Minibinder variants against the Bacillales UPF0310 protein DCC85_03940

The target is the UPF0310 protein DCC85_03940 from Bacillales.

Target sequence: MIPSEKIQQTRYWIGVVSASHVKRGVQGGFAQLCHGKAAPLRRMKPGDWLIYYSPRTDLLKGEPLQAFTAIGQVEDDRVYEYPMSESFVPFRRNIRYLPCREVKIAVLLDELNLTRGKRSWGYAFRYGQVEIEEEDFLTIARSMLGDTVIPVK

Starting minibinder sequence: QYYSFEEKFQAFTELNLKKLLKMSEKDVEKFLKNFLKEVKEQIKKDFAFSATKEELKEMEKEIEELGKENLKKYLKWRKKKLKQ

Backbone model:
């Protein structure tokens, strides 16, 4: 047995998901990312933070939204299959979501290391999962939760 | 997963499953290629103010490649389904 010597550093993630799917995940206490793939979920560890960025209100026909729509913390180690139909069995992971307000990314473009000084900031969100720095996480979280809630960690 | 393309493709084909199974293969190809055109237009709309022209071209190229791959897989699946 190789002993685990590592001190796990909390990591911070953005999941890129339509708002209607975020709502379903928040109501069910789960994350489902990147068309139900397991790997994006396995990259996260218990205690990591997940913020959803929603480019649109819905997957196929919605409208542009471009807002941070949910925030939560990875609850446990389980990455599990969830049969939605005979032909679709995505992976999910339990998330403890916090009550939050929706925040348009436009409000934060000049404050985030990820986006400030960039005309082409949207390109960063072309994939379904992005790891971000703690500083950017705190900036987004303060906007979504208010200053007095962040110190709960 | 690039721009949630596989999710969009699966959702679209499931929404239209009965219609697609009744079409000729040629009409299925046209129907799904029109869907690909709509996805490309959506990218232009969504990233018009947040991506460069070069980035938009790259994204459209990726969607085109994913479209070819998913169309091929769908037609193969459809052939097997119709034989049952």
């Amino acid at each position: 047995m190789i002993p685990s010597e590592k001190i796990q550093q909390t990591r911070y993630w953005i999941g890129v998901v339509s708002a209607s799917h975020v709502k379903r995940g928040v109501q069910g206490g789960f994350a489902q990312l990147c068309h139900g793939k397991a790997a994006p979920l396995r990259r996260m560890k218990p205690g990591d933070w997940l913020i959803y960025y929603s480019p649109r209100t819905d997957l196929l026909k919605g409208e542009p939204l471009q807002a941070f729509t949910a925030i939560g913390q990875v609850e446990d180690d389980r990455v599990y299959e969830y049969p939605m139909s005979e032909s679709f069995v995505p992976f999910r992971r339990n998330i403890r979501y916090l009550p939050c307000r929706e925040v348009k990314i436009a409000v934060l473009l000049d404050e985030l290391n990820l986006t400030r000084g960039k005309r082409s900031w949207g390109y960063a969100f072309r994939y379904g999962q992005v790891e971000i720095e703690e500083e950017d996480f705190l900036t987004i979280a303060r906007s979504m939760l208010g200053d007095t809630v962040i110190p709960v960690k | 997963q690039y721009y949630s393309f596989e999710e969009k493709f699966q959702a679209f084909t499931e929404l239209n499953l009965k219609k697609l199974l009744k079409m000729s293969e040629k009409d299925v190809e046209k129907f799904l290629k029109n869907f690909l055109k709509e996805v490309k237009e959506q990218i232009k709309k969504d990233f018009a103010f947040s991506a460069t022209k070069e980035e938009l071209k790259e994204m459209e190229k990726e969607i085109e490649e994913l479209g070819k791959e998913n169309l091929k897989k769908y037609l193969k699946w459809r052939k097997k389904k119709l034989k049952q």

All structures and effects on binding are computed rather than measured, and they may be mistaken.

1. The first variant changes the binder's K to R at position 8 and F to G at position 49, and is predicted to bind far worse than the start. In helix 1, K8 lies against target L59 and L60 and hydrogen-bonds to the L59 backbone. R8 keeps only the L59 packing and sits near the like-charged target R56, which suggests a poorer fit. The loop edit at 49 removes only glancing contacts. The start remains the working design.

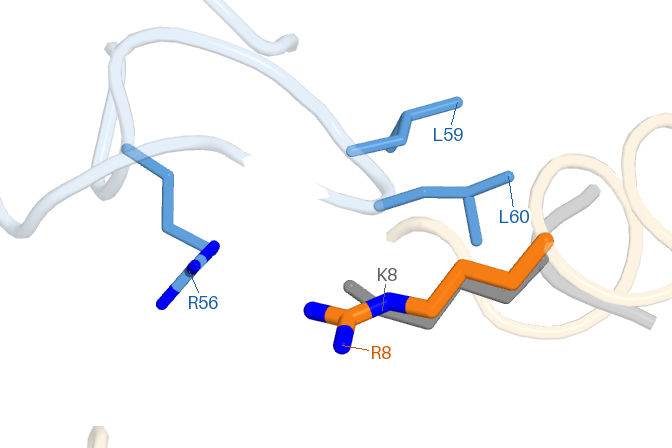
K to R at position 8, with the old side chain gray, the new one orange and target R56, L59 and L60 blue. These views use one predicted model apiece and draw its polar contacts as dashes; a bond that most other predictions lack is treated as absent in the text.

2. With Q to M at position 42 and S to G at position 50, the binder is predicted to bind better. In helix 2, M42 keeps glutamine's contact with target R56 and also reaches target L60, a plausible partner for a flexible, nonpolar side chain. Loop position 50 gives up packing against target W121 and a backbone hydrogen bond to target G122. Neither edit is tested alone, and both enter the working design.

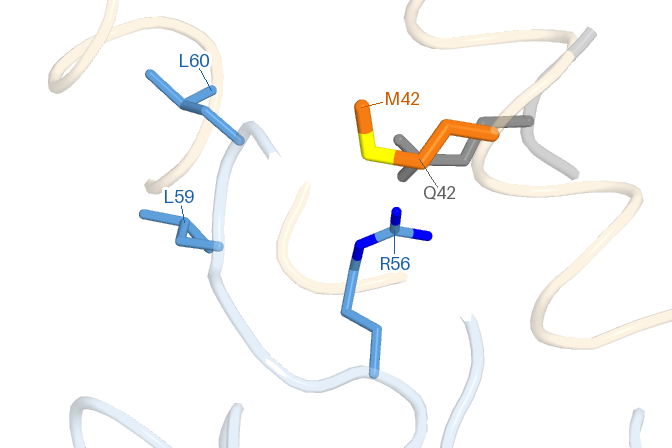
Q to M at position 42, beside target R56, L59 and L60.

3. This variant combines K to R at position 8, A to K at position 48 and F to G at position 49. It is predicted to bind far worse than the working design and is dropped. Binder K48 and G49 make backbone hydrogen bonds to target Q66 and W121, replacing the packing of the F49 ring. R8 again loses target L60 and lies near target R56, but its effect cannot be separated from the loop edits.

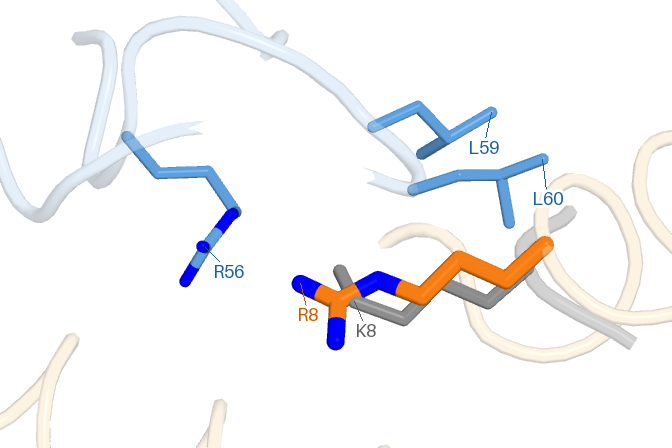
K to R at position 8, with target R56, L59 and L60.

4. Changing Q to M at position 10, M to E at position 42 and F to K at position 47 gives a variant that is predicted to bind far worse. It cannot be placed reliably on the target, so its contacts are unknown. In the working design, which is kept, Q10 hydrogen-bonds to target H35, M42 spans target R56 and L60, and F47 in helix 2 rests against target P55, F125 and R126.

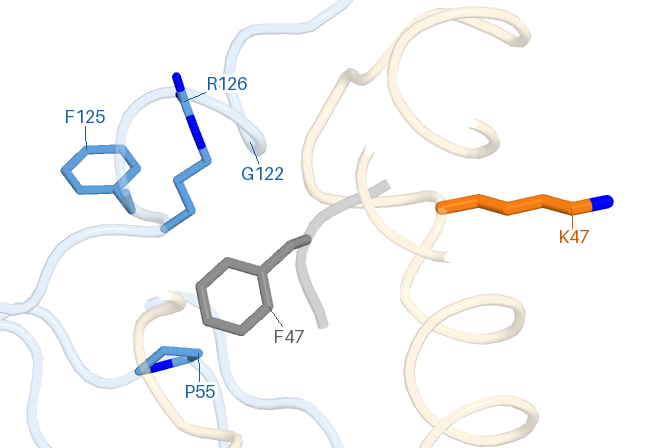
F to K at position 47, overlaid on the working design's pose near target P55, G122, F125 and R126.

5. The next variant carries just M to E at position 42 and F to K at position 47. It too is predicted to bind far worse, with no dependable placement, and is discarded. The loss therefore does not require the edit at position 10. Both remaining edits put a charge where a nonpolar side chain meets the target, which can be costly if it sheds water without finding a partner.

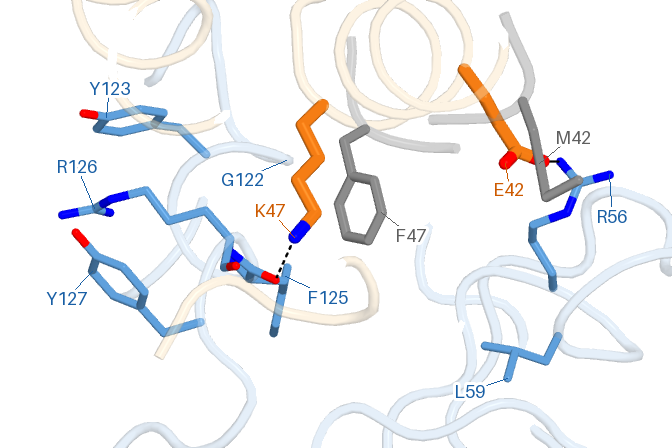
F to K at position 47 and M to E at position 42, with target residues including R56, F125 and R126.

6. A variant with Q to F at position 10, A to V at position 11 and M to E at position 42 is predicted to bind about as well as the working design, which stays. Binder F10 still touches target H35 and F88 but loses the H35 hydrogen bond, while V11 adds contact with target L59. E42 trades contact with target L60 for a salt bridge to target R56. Its tolerance here points to lysine at 47 as the likelier problem in variants 4 and 5, although the other edits may be compensating.

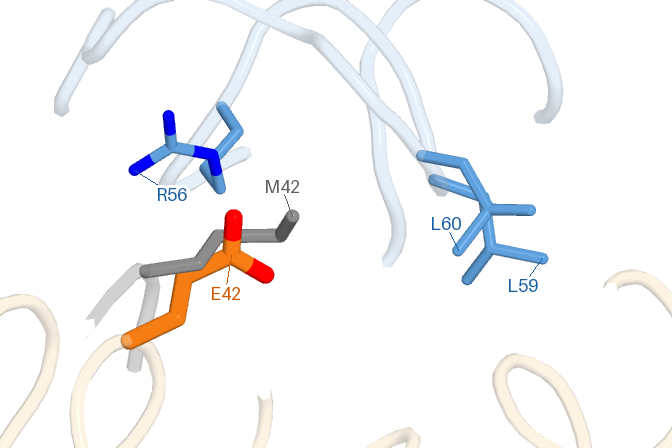
M to E at position 42, near target R56, L59 and L60.

7. Together, Y to F at position 3, A to M at position 11 and E to D at position 62 yield a binder that is predicted to bind worse and is not retained. F3 keeps its backbone hydrogen bond to target R126, and M11 touches target L59 as well as L60. In helix 3, D62 loses glutamate's hydrogen bond to target Y123, perhaps because aspartate is too short. Binder Y2 and F47 also stop packing against target R126.

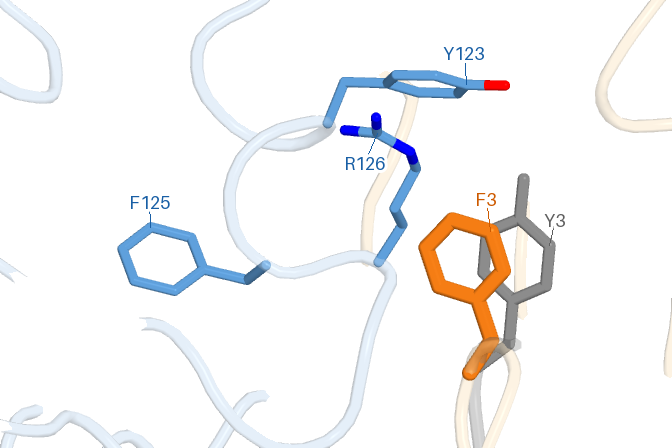
Y to F at position 3, with target Y123, F125 and R126.

8. The edits are M to E at position 42, F to E at position 47 and G to A at position 50. The variant is predicted to bind far worse and is set aside. No trustworthy bound arrangement emerges from which to read contacts. Either charge at binder position 47 now accompanies this result, suggesting that the surface around target P55 and F125 prefers a nonpolar partner.

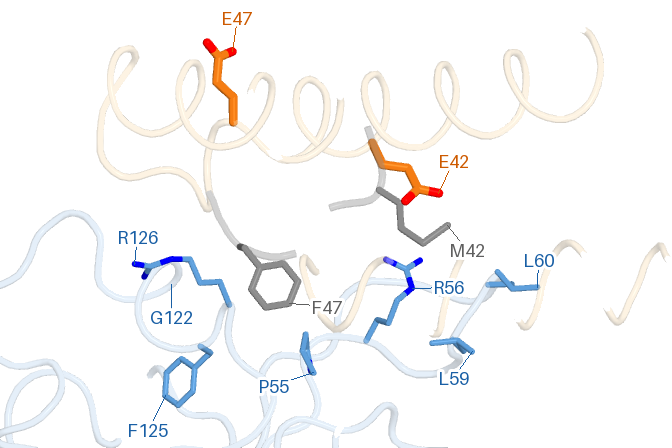
F to E at position 47 and M to E at position 42, overlaid on the working design's pose near target P55, R56, L60 and F125.

9. With K to M at position 45 and F to S at position 47, the variant is predicted to bind far worse, so the working design stands. Binder S47 preserves a backbone hydrogen bond to target Y123 and contact with R126, but no longer reaches target P55 or F125. Position 45 loses only faint contacts with target P64 and Q66. The missing aromatic ring is the more probable cause, even without a charge in its place.

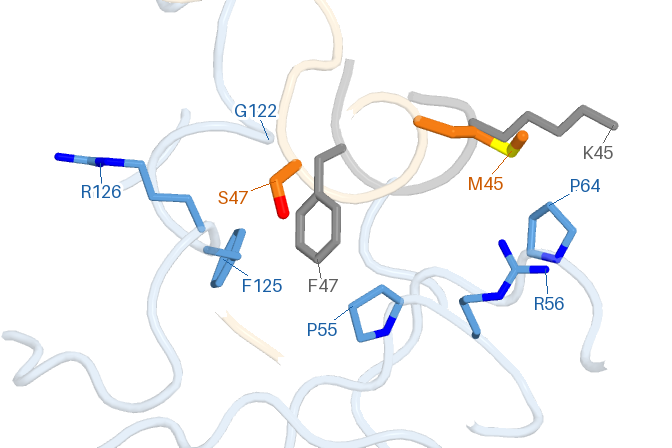
F to S at position 47 and K to M at position 45, with target residues including P55, P64, F125 and R126.

10. This variant changes Y to V at position 3, K to R at position 8 and E to Y at position 14. It is predicted to bind far worse and is dropped. V3 adds contacts with target V16 and G128, and Y14 finds no lasting partner. R8 retains target L59 and L60 this time but again approaches target R56, while binder F35 and M42 lose L60. Arginine may disturb the packing around this patch.

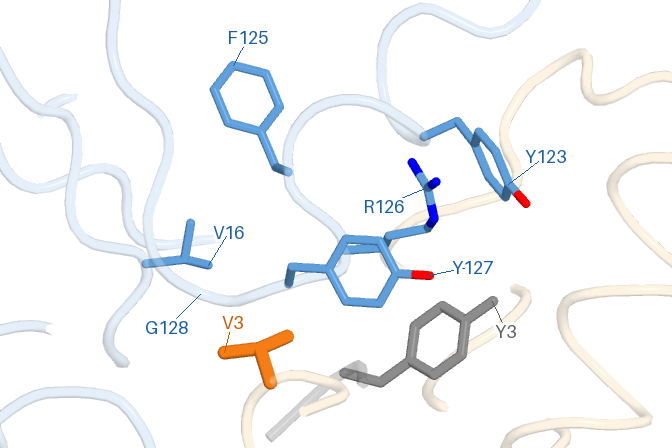
Y to V at position 3, among target residues including V16, R126 and G128.

11. After K to Q at position 8 and E to F at position 14, the binder is predicted to bind far worse, and neither edit is kept. Q8 still lies against target L59 and L60, and position 14 loses only a marginal contact with target S87. Contacts shift at the binder's N-terminus, but those at the edited sites do not explain the loss.

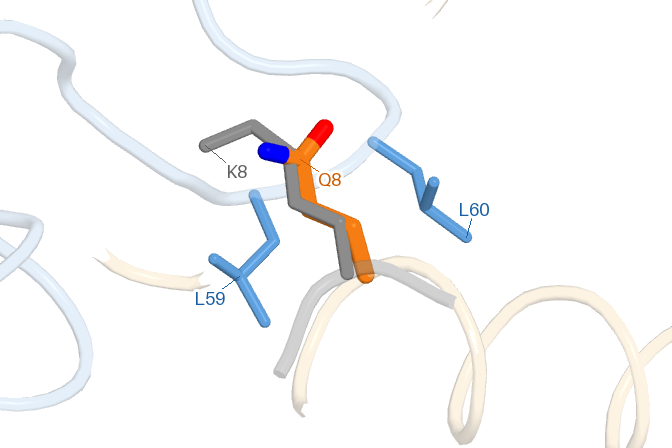
K to Q at position 8, beside target L59 and L60.

12. The pairing of Q to L at position 1 with E to N at position 7 is predicted to bind far worse and is discarded. Binder L1 takes over the backbone hydrogen bond to target R126 from binder Y3, which moves to target C34, H35 and K37. This rearrangement of the N-terminal loop may outweigh the hydrogen bond that N7 gains with target H35.

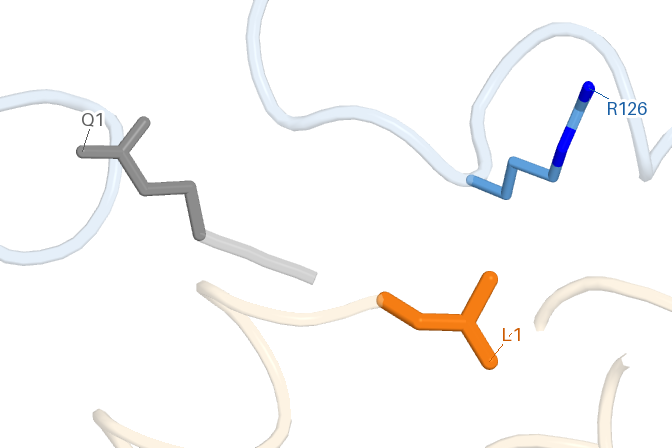
Q to L at position 1 beside target R126, with the earlier binder overlaid on the new pose.

13. A variant with S to M at position 4, F to G at position 49 and A to V at position 51 is predicted to bind better and becomes the working design. M4 settles against target V17 and L59, and V51 against target Y123, where the smaller residues only grazed the target. G49 exchanges ring packing for a backbone hydrogen bond to target W121. Added nonpolar contact and a more pliable loop may both help, though no edit is isolated. The presence of G49 here casts suspicion on R8 in variants 1 and 3. However, binder K8 now also lies near target R56, so charge repulsion alone seems an incomplete explanation.

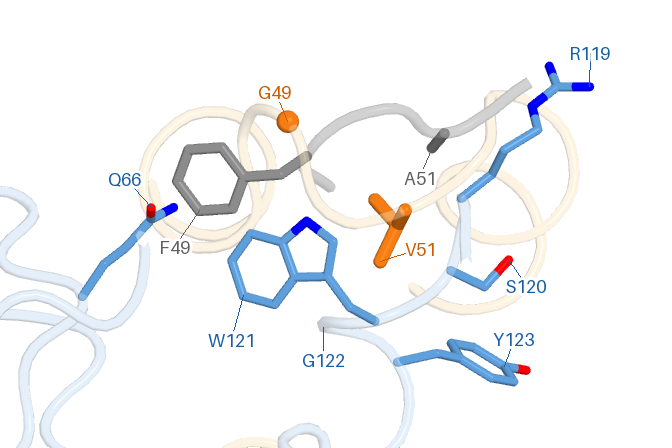
F to G at position 49 and A to V at position 51, with target Q66 and R119 through Y123.

14. The variant combining Q to M at position 1, E to Q at position 7 and A to S at position 11 is predicted to bind about the same, leaving the working design unchanged. M1 gains firmer contact with target C34 and K37. Q7 loses a hydrogen bond to the target H35 backbone but keeps its packing, and S11 still touches target L60. These differences may be minor or may cancel.

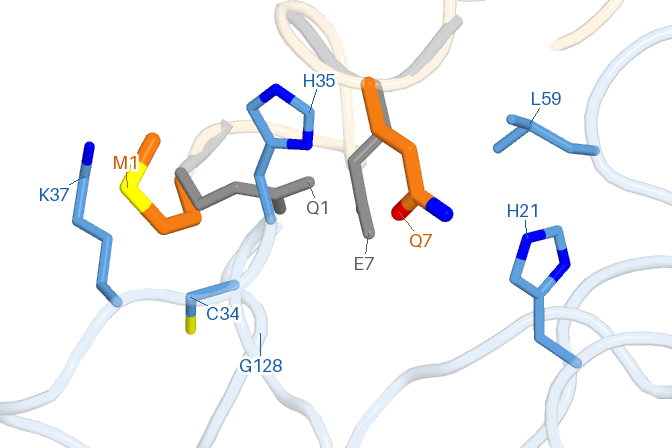
Q to M at position 1 and E to Q at position 7, near target C34, H35, K37 and L59.

15. With K to L at position 45, D to S at position 46 and E to I at position 55, the binder is predicted to bind far worse, and the edits are dropped. L45 and S46 both touch target R56, but position 46 loses its salt bridge to that residue, its packing against target P55 and its backbone hydrogen bond to target Q66. I55 stays against target Y123 but lacks the hydrogen bond to target S120. Packing apparently does not replace these polar interactions.

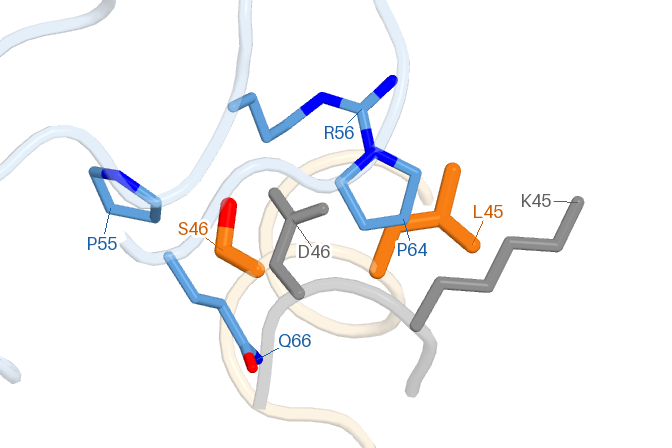
D to S at position 46 and K to L at position 45, with target P55, R56, P64 and Q66.

16. Changing Q to L at position 10, F to M at position 12 and F to R at position 35 produces a variant that is predicted to bind far worse and is not adopted. L10 loses the hydrogen bond to target H35. M12 still meets target L60, but binder positions 8, 11 and 35 no longer do. The loss plausibly reflects a broken nonpolar cluster around that leucine, the missing hydrogen bond, or both.

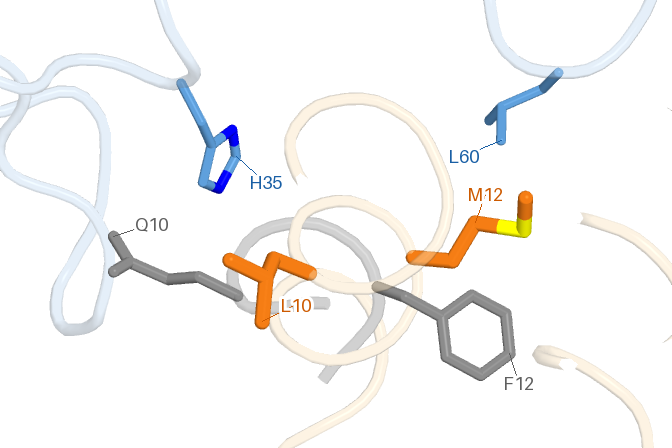
Q to L at position 10 and F to M at position 12 near target H35 and L60, with the earlier binder overlaid on the new pose.

The best design is variant 13, which is predicted to bind far better than the start and has a confidently modelled interface. It carries S to M at position 4, Q to M at position 42, F to G at position 49, S to G at position 50 and A to V at position 51.

Final sequence: QYYMFEEKFQAFTELNLKKLLKMSEKDVEKFLKNFLKEVKEMIKKDFAGGVTKEELKEMEKEIEELGKENLKKYLKWRKKKLKQ

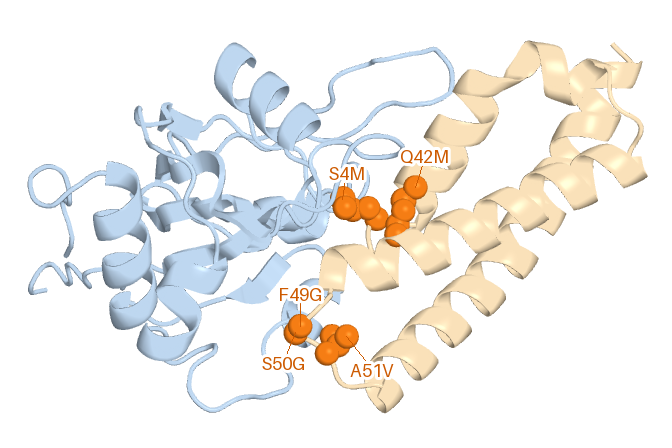
The final complex, with the target pale blue, the binder pale orange and side chains that differ from the start as orange spheres.

Because every variant combines edits, preferences at single positions are inferences. The predictions favor nonpolar cover for target V17, L59 and L60, supplied by binder M4, A11, F12, F35 and M42, with lysine alongside at position 8. They also favor phenylalanine at 47 against target F125 and R126, glycines at 49 and 50 whose backbones bond to target W121 and G122, and valine at 51 against target Y123. The favored polar pairings are binder D46 with target R56, binder Q10 with target H35, binder E55 with target S120, and the binder Y3 backbone with target R126.

Position 11 appears to tolerate valine or serine, and position 42 a glutamate that pairs with target R56. The predictions favor avoiding charged or small residues at 47, arginine and possibly glutamine at 8, and combinations that remove the binder's D46 salt bridge, uncover target L60 or shift the backbone pairing of the binder's N-terminal loop.